Designing a minibinder against a Streptomyces peptidase inhibitor family I36 protein

Our target is a peptidase inhibitor family I36 protein from Streptomyces.

The target sequence: MRNIPLRTITFGAAFSAALTLTLSGTAQADGDGDCTDTGNICVYDGTEWGATGGHYDLNDPHSSLAGLDWIGGGTGDVNDDISSMAVRGPYTSCIGFVFWKDTGYSGAWKLGFSYNASPASLDGTIYNNAISSFKKDC

The starting binder, 81 residues long: QVLEVRIRGGRMYVRFDGRVREVDNIDDFLDWSGFSDRLRDRIRNPVRDARDRLRDYDDDDDDDDRRRRAMVFVFDLDELQ

Here is the predicted structure of the unmutated complex.
Amino acid sequence: MRNIPLRTITFGAAFSAALTLTLSGTAQADGDGDCTDTGNICVYDGTEWGATGGHYDLNDPHSSLAGLDWIGGGTGDVNDDISSMAVRGPYTSCIGFVFWKDTGYSGAWKLGFSYNASPASLDGTIYNNAISSFKKDC
Amino acid sequence: QVLEVRIRGGRMYVRFDGRVREVDNIDDFLDWSGFSDRLRDRIRNPVRDARDRLRDYDDDDDDDDRRRRAMVFVFDLDELQ
Repeated sequence: MRNIPLRTITFGAAFSAALTLTLSGTAQADGDGDCTDTGNICVYDGTEWGATGGHYDLNDPHSSLAGLDWIGGGTGDVNDDISSMAVRGPYTSCIGFVFWKDTGYSGAWKLGFSYNASPASLDGTIYNNAISSFKKDC
Repeated sequence: QVLEVRIRGGRMYVRFDGRVREVDNIDDFLDWSGFSDRLRDRIRNPVRDARDRLRDYDDDDDDDDRRRRAMVFVFDLDELQ
């Protein structure tokens, strides 16, 4: 079983299989489209929390938001395409939902939100359509 | 050099150069910062209306959550310039 040619190609297949297993194994899994779960943050392609466009529920760390396809509308993926957010339920006393300009939790700025701090619009700011990574961080 | 702007419970706090100051608006800090016009605009624009950008998403509106509601902006001033 070991040393089969799937080492190189398996990274693609194993990545797909691991992603599938991860999504099926948790109640708080990313990308299931459930924006009602306490402890998640939902991001939206459009302003006003999905009045138009798609949504995506975030919980796990993402050093890149590329490849997280919008759910329920919109086109493309979440990367550089977020215009509003909704924080679901109370979080700890620290700022817990953090978004960075660049991939790898880096870049010229980051944003943090807690306690239902839910920006209805990033329009007109440097943050609009410019977020590339996310994780829960203090 | 890092600038942190925190909005919590409708009050604004600026951390810069190891010190924290409460301000009524970001311009109270920026006008005395010595930052270039470009840098001031890049900080001011996202922060100026931040209080109005935060709205209740759903029906969990108790006063304790409102007082704890926080938004934090962190700028790397060397990269932002």

Every structure and every outcome we discuss is computed, and none has been measured.

We compare each mutant with the template, the best design so far, which for now is the starting binder. We begin with R42F+Y57S. Arg42, in the binder's second helix, grazes the target's Ile126, and Tyr57, in a loop, rests against Trp49, Ala86 and Arg88. This mutant is predicted to associate less readily than the template. Phe42 gains packing with the target's Trp109 and Ile126, but Ser57 finds no steady partner, and the binder's Arg55 loses its salt bridge to Glu48. The losses may outweigh the gain, though we cannot divide the blame between the changes.

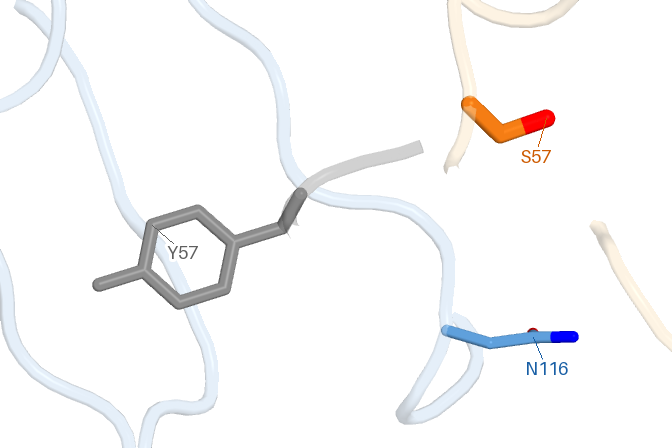
Y57S near the target's Asn116, with the old binder laid onto the new pose; close-ups show old side chains in gray, new ones in orange and target residues in blue. These views use one predicted model apiece and draw its polar contacts as dashes; the discussion ignores those that don't recur across predictions.

Next comes D58E+F73Y. The binder's loop residue Asp58 just reaches the target's Arg88, while Phe73, on the binder's fourth strand, lies against Leu111 and Tyr127. The pair makes for a much worse predicted binder, with no reliable placement on the target. Burying a hydroxyl beside Leu111 could be costly, but Glu58 may also contribute.

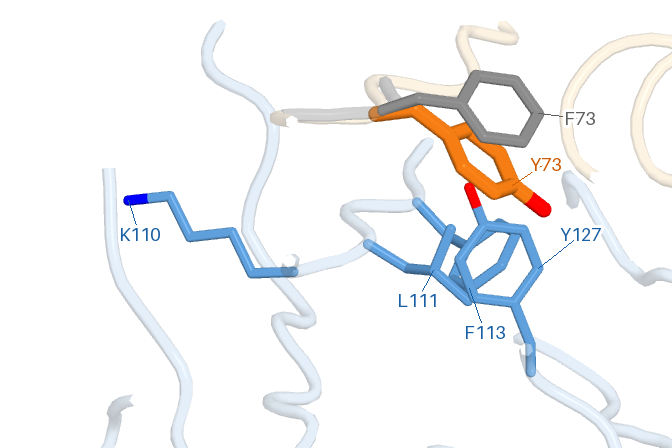
F73Y laid onto the earlier pose, with the target's Lys110, Leu111, Phe113 and Tyr127.

R67E reverses a charge in the binder's third helix, where Arg67 has no lasting target contact. The modelled interface binds worse. Glu67 has no partner either, yet the binder's Arg53 and Arg55 lose hydrogen bonds to the target backbone between Ser118 and Ser121. The effect seems indirect.

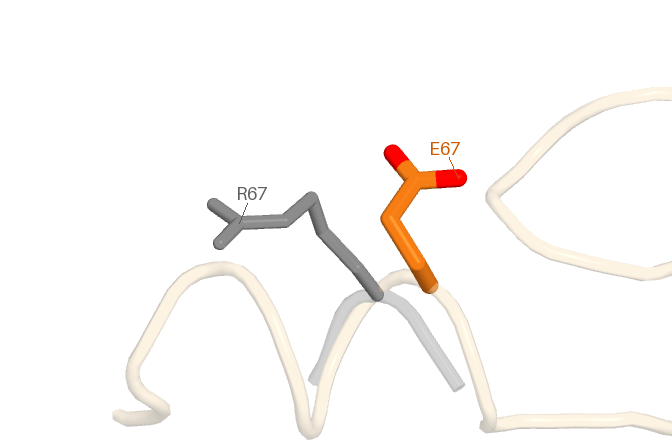
R67E, with no target residue close enough to draw.

In the same helix, D65E lengthens an aspartate that brushes the target's Tyr115 and Asn116. Predicted recognition of the target is poorer. Glu65 actually gains a hydrogen bond to Asn116, so the contacts do not explain the decline.

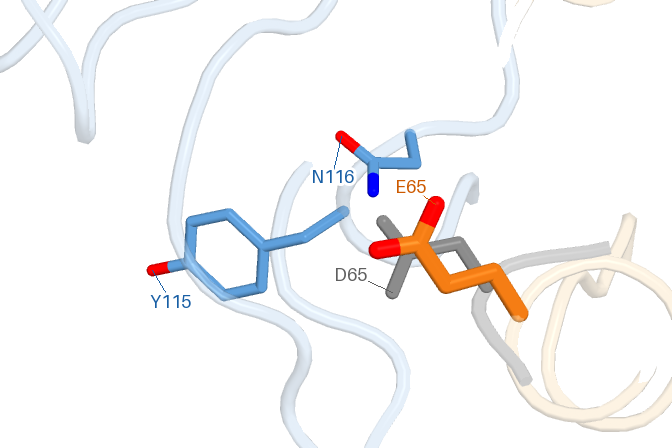
D65E beside the target's Tyr115 and Asn116.

Now take M71L, on the fourth strand, where the binder's Met71 packs against the target's Phe113. The computed verdict is a large loss, and the mutant has no dependable bound position. Both residues are hydrophobic, so I suspect shape: a branched side chain may not fit where flexible methionine does.

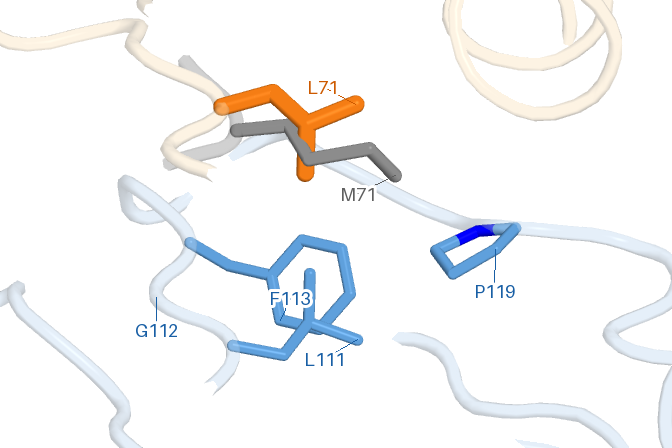
M71L with the target's Leu111, Gly112, Phe113 and Pro119.

R53L takes us back to the second helix. Arg53 hydrogen-bonds to the target backbone at Ala120, Ser121 and Asp123, and leans on Thr125. The prediction places this mutant below the template. Leu53 packs against Pro119 and Leu122 instead, and the hydrogen bonds are gone. This loop probably prefers a side chain that can donate to its backbone carbonyls.

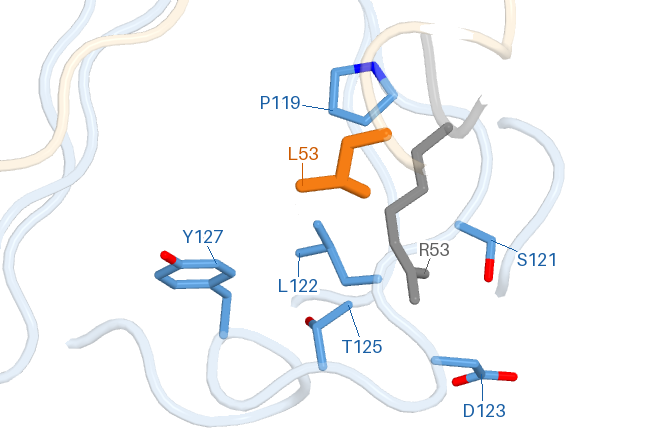
R53L among the target's Pro119, Ser121, Leu122, Asp123, Thr125 and Tyr127.

Two turns earlier is P46I, replacing a proline that sits against the target's Ile126 and Tyr127. The mutant is expected to associate more readily, and it becomes the template. Ile46 stays on Ile126, and the binder's Leu54 and Leu80 pick up Leu122 and Ala108, although Arg53 gives up some hydrogen bonding. Isoleucine plausibly offers more hydrophobic surface while restoring the backbone NH that proline denies a helix.

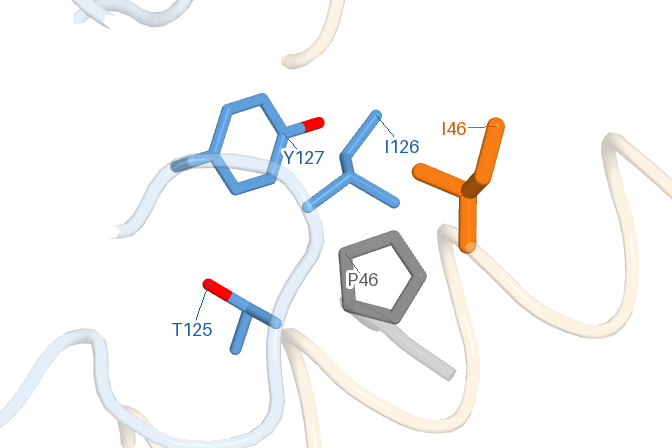
P46I with the target's Thr125, Ile126 and Tyr127.

R69Q alters the loop leading into the fourth strand. Here Arg69 lies along the target's Asn116 and hydrogen-bonds to its backbone. The change makes for a far worse binder in the prediction. Gln69 only skims Ser114 and Asn116, which suggests that this contact needs arginine's reach or its guanidinium group.

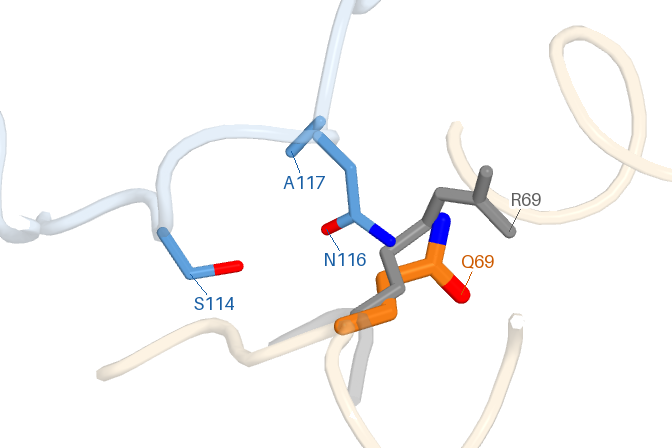
R69Q near the target's Ser114, Asn116 and Ala117.

Consider I46T+M71I, which replaces the binder residues resting on the target's Ile126 and Phe113, respectively. The interface is predicted to bind much worse. Thr46 touches Ile126 and Tyr127, and Ile71 touches Leu111 and Phe113, but the binder's Leu54 leaves Leu122. Polarity at 46 or branching at 71 could be responsible, and this mutant cannot separate them.

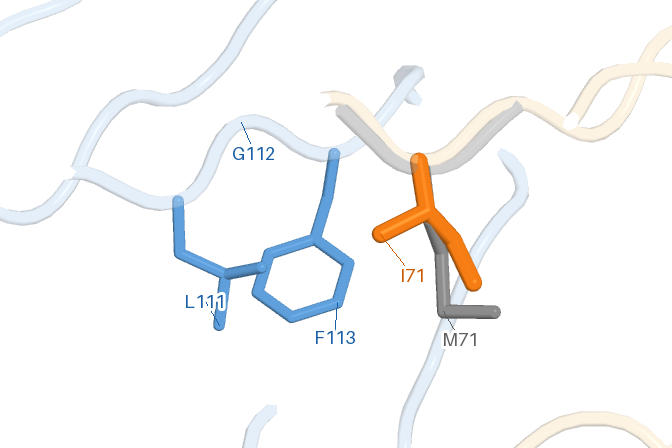
M71I with the target's Leu111, Gly112 and Phe113, the old binder laid onto the new pose.

With V74F we stay on the fourth strand, where Val74 pairs its backbone with the target's Lys110 and also packs against it. Computed recognition is far poorer. Phe74 keeps both interactions, but its neighbor Phe75 comes off the target's Trp109. The bulky ring may disturb how the strand sits.

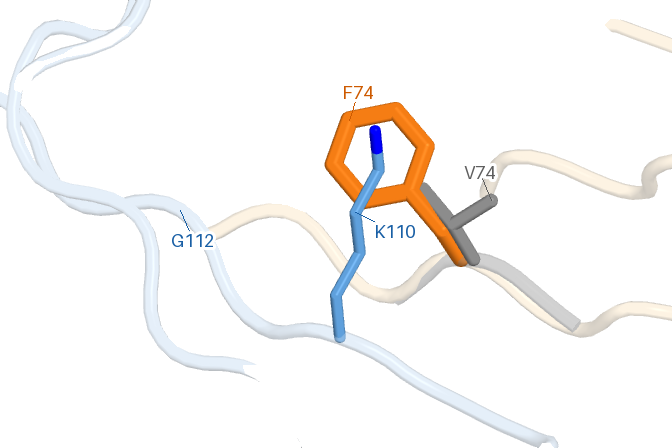
V74F beside the target's Lys110 and Gly112.

D49L+V74F combines that replacement of the valine facing Lys110 with a change at Asp49, a second-helix residue in light contact with the target's Gly124 and Thr125. The predicted verdict is a heavy loss, with no trustworthy arrangement of the complex. Since V74F fares badly alone, we learn only that Leu49 does not rescue it.

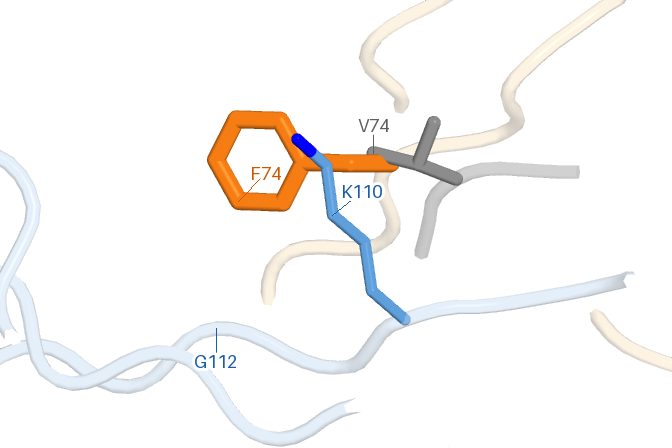
V74F from the double mutant, with the target's Lys110 and Gly112.

D49Y+F75R changes the same aspartate, together with the strand residue Phe75, which rests on the target's Trp109. The calculation puts this mutant far below the template and cannot settle on a binding mode. Trading an aromatic partner of Trp109 for a charge is a plausible cause, but Tyr49 cannot be excluded.

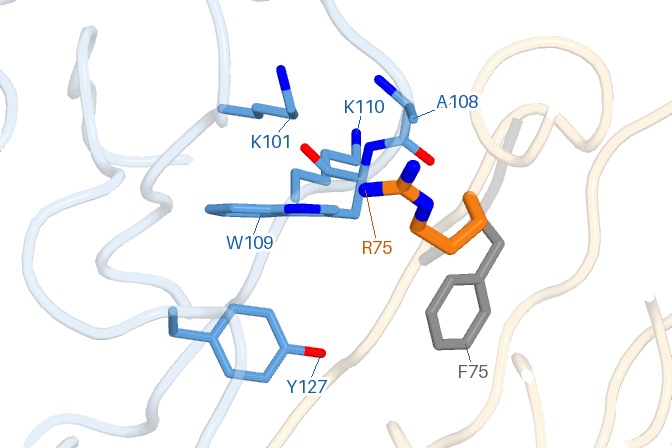
F75R laid onto the earlier pose, with the target's Lys101, Ala108, Trp109, Lys110 and Tyr127.

We turn to R53Q+V74T. In the current template, Arg53 hydrogen-bonds to the backbone of the target's Asp123 and packs against Gly124 and Thr125, while Val74 pairs with Lys110. The mutant is predicted to associate more readily, so both changes enter the template. Gln53 keeps the Asp123 bond and adds one to Ser121. Thr74 holds on to Lys110, and the binder's Glu79 gains a bond to the Ala108 backbone. Glutamine can donate hydrogen bonds where leucine cannot, and threonine keeps valine's compact, strand-friendly shape. Either change, or both, could account for the gain.

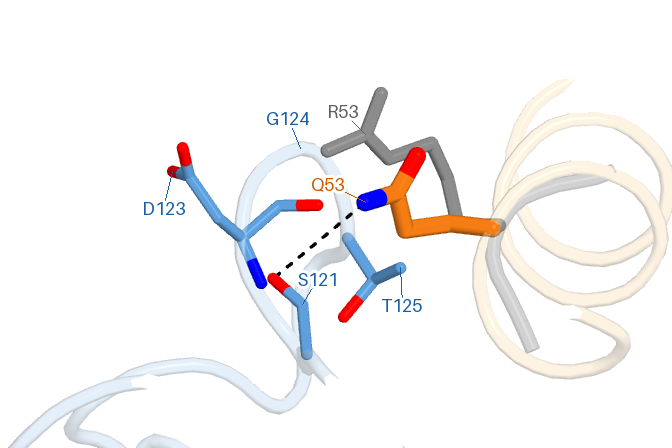
R53Q with the target's Ser121, Asp123, Gly124 and Thr125.

Now we look at I46T alone, replacing the isoleucine that meets the target's Ile126. It makes for a much worse modelled binder. The binder shifts, Thr46 lands on Tyr127, Gln53 loses Asp123 and Thr125, and Leu54 loses Leu122. The smaller, more polar side chain apparently anchors the helix less well.

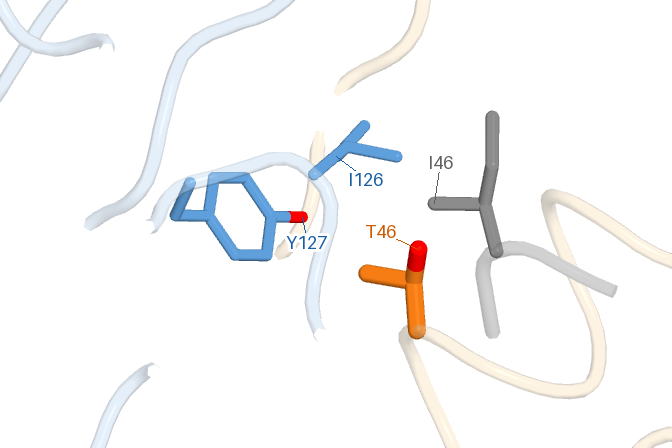
I46T beside the target's Ile126 and Tyr127.

A70F enlarges a residue on the fourth strand, where Ala70 uses its backbone to hydrogen-bond with the target's Ser114. The interface is expected to bind far worse. Phe70 keeps those bonds and adds packing with Ile95, Phe113 and Ser114, but the binder's Gln53, Leu54 and Tyr57 lose contacts with Asp123, Leu122 and Ser118. Making room for the ring may pull the rest of the binder out of place.

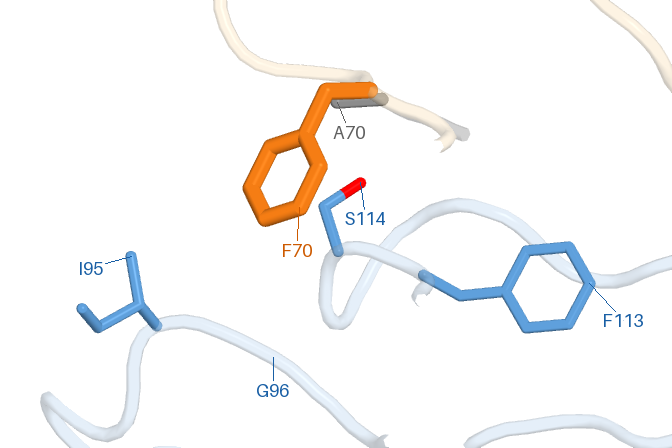
A70F with the target's Ile95, Gly96, Phe113 and Ser114.

F73M revisits the strand phenylalanine that lies against the target's Leu111 and Tyr127. Predicted recognition is better, and we carry Met73 into the template. The methionine itself makes only glancing contact with Lys110, Leu111 and Tyr127, but the binder's Ile46 now reaches Tyr127 and Met71 reaches Leu111. A slimmer, flexible side chain may let these neighbors settle closer.

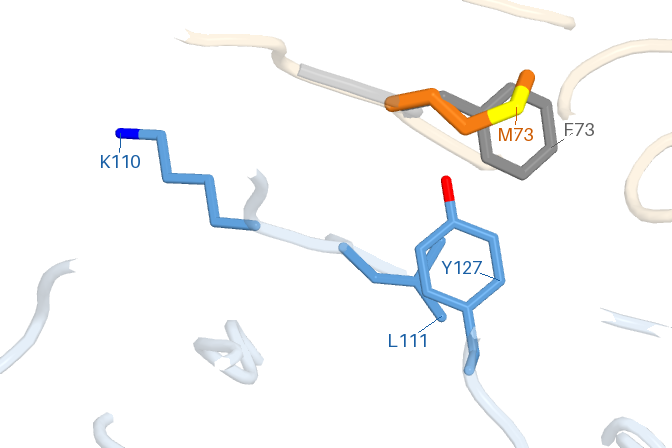
F73M with the target's Lys110, Leu111 and Tyr127.

R42I+I46T makes two changes in the second helix. Arg42 now has no regular contact with the target, while Ile46 packs against Ile126 and Tyr127. The computed verdict is a loss. Ile42 finds no partner and Thr46 keeps both of its own, but Gln53 leaves the target's Thr125 and Phe75 leaves Trp109. This suggests a looser fit, though the pair does not tell us which change causes it.

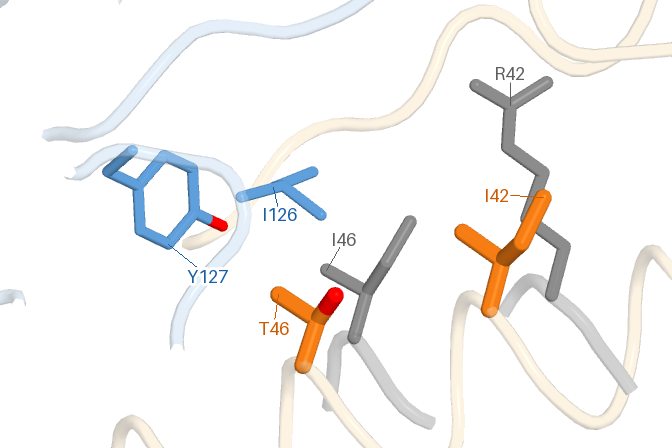
R42I+I46T with the target's Ile126 and Tyr127.

What about I46T by itself on this template, again removing the isoleucine on the target's Ile126 and Tyr127? The prediction places it far below the template. Thr46 retains only Tyr127, and the same Gln53 and Phe75 contacts disappear. Once more, hydrophobic bulk at 46 seems to matter.

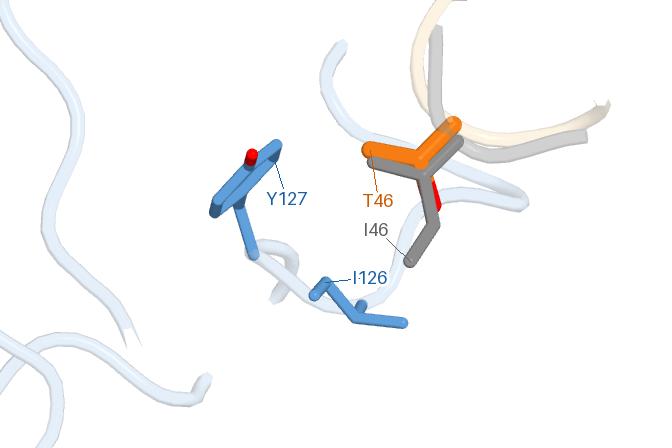
I46T with the target's Ile126 and Tyr127, the old binder laid onto the new pose.

And R42I by itself replaces the arginine that has no consistent partner on the target. This mutant is predicted to associate much less readily. Ile42 also stays clear of the target, and the binder even gains backbone-directed hydrogen bonds to Ser118 and Ser121, so the contacts offer no explanation. Notice that R42I and I46T each fare worse alone than together: their effects do not simply add.

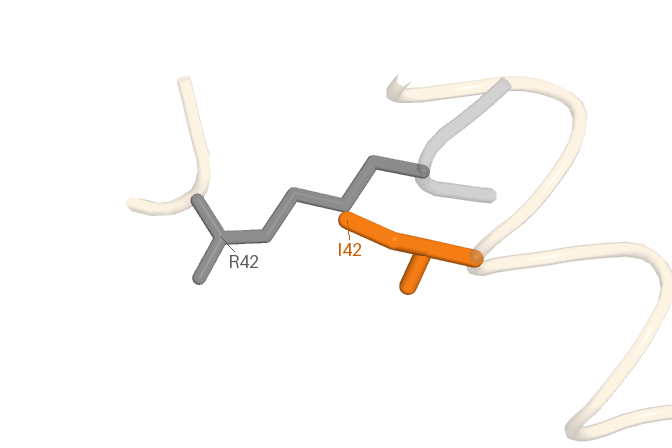
R42I, with no target residue near enough to draw.

The best design overall therefore carries P46I+R53Q+F73M+V74T. It is predicted to bind far better than the starting binder, with a confidently modelled interface.

Its sequence: QVLEVRIRGGRMYVRFDGRVREVDNIDDFLDWSGFSDRLRDRIRNIVRDARDQLRDYDDDDDDDDRRRRAMVMTFDLDELQ

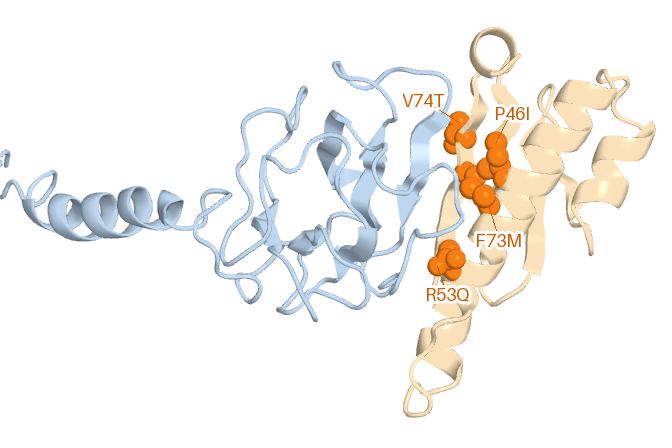
The final complex, with the target in pale blue, the binder in pale orange and the side chains that differ from the start as orange spheres.

So what does this target want? The predictions favor a binder strand that pairs along the target's strand and its flanking loops, with Ala70, Val72, Thr74 and Asp76 making backbone hydrogen bonds to Ser114, Gly112, Lys110 and Ala108. They favor small side chains at 70 and 74, methionine at 71 against Leu111 and Phe113, and flexible methionine over phenylalanine at 73. Phe75 on Trp109 looks worth keeping, as does a long arginine at 69 to reach Asn116.

On the binder's second helix, the predictions favor hydrophobic isoleucine at 46 against Ile126 and Tyr127, and a polar residue at 53 beside Thr125, although glutamine there is tested only together with Thr74. They disfavor phenylalanine at 70 or 74, branching at 71, threonine at 46, leucine at 53 and glutamine at 69. They also favor leaving Arg42, Asp65 and Arg67 alone, a reminder that a residue with little direct contact is not necessarily free to change.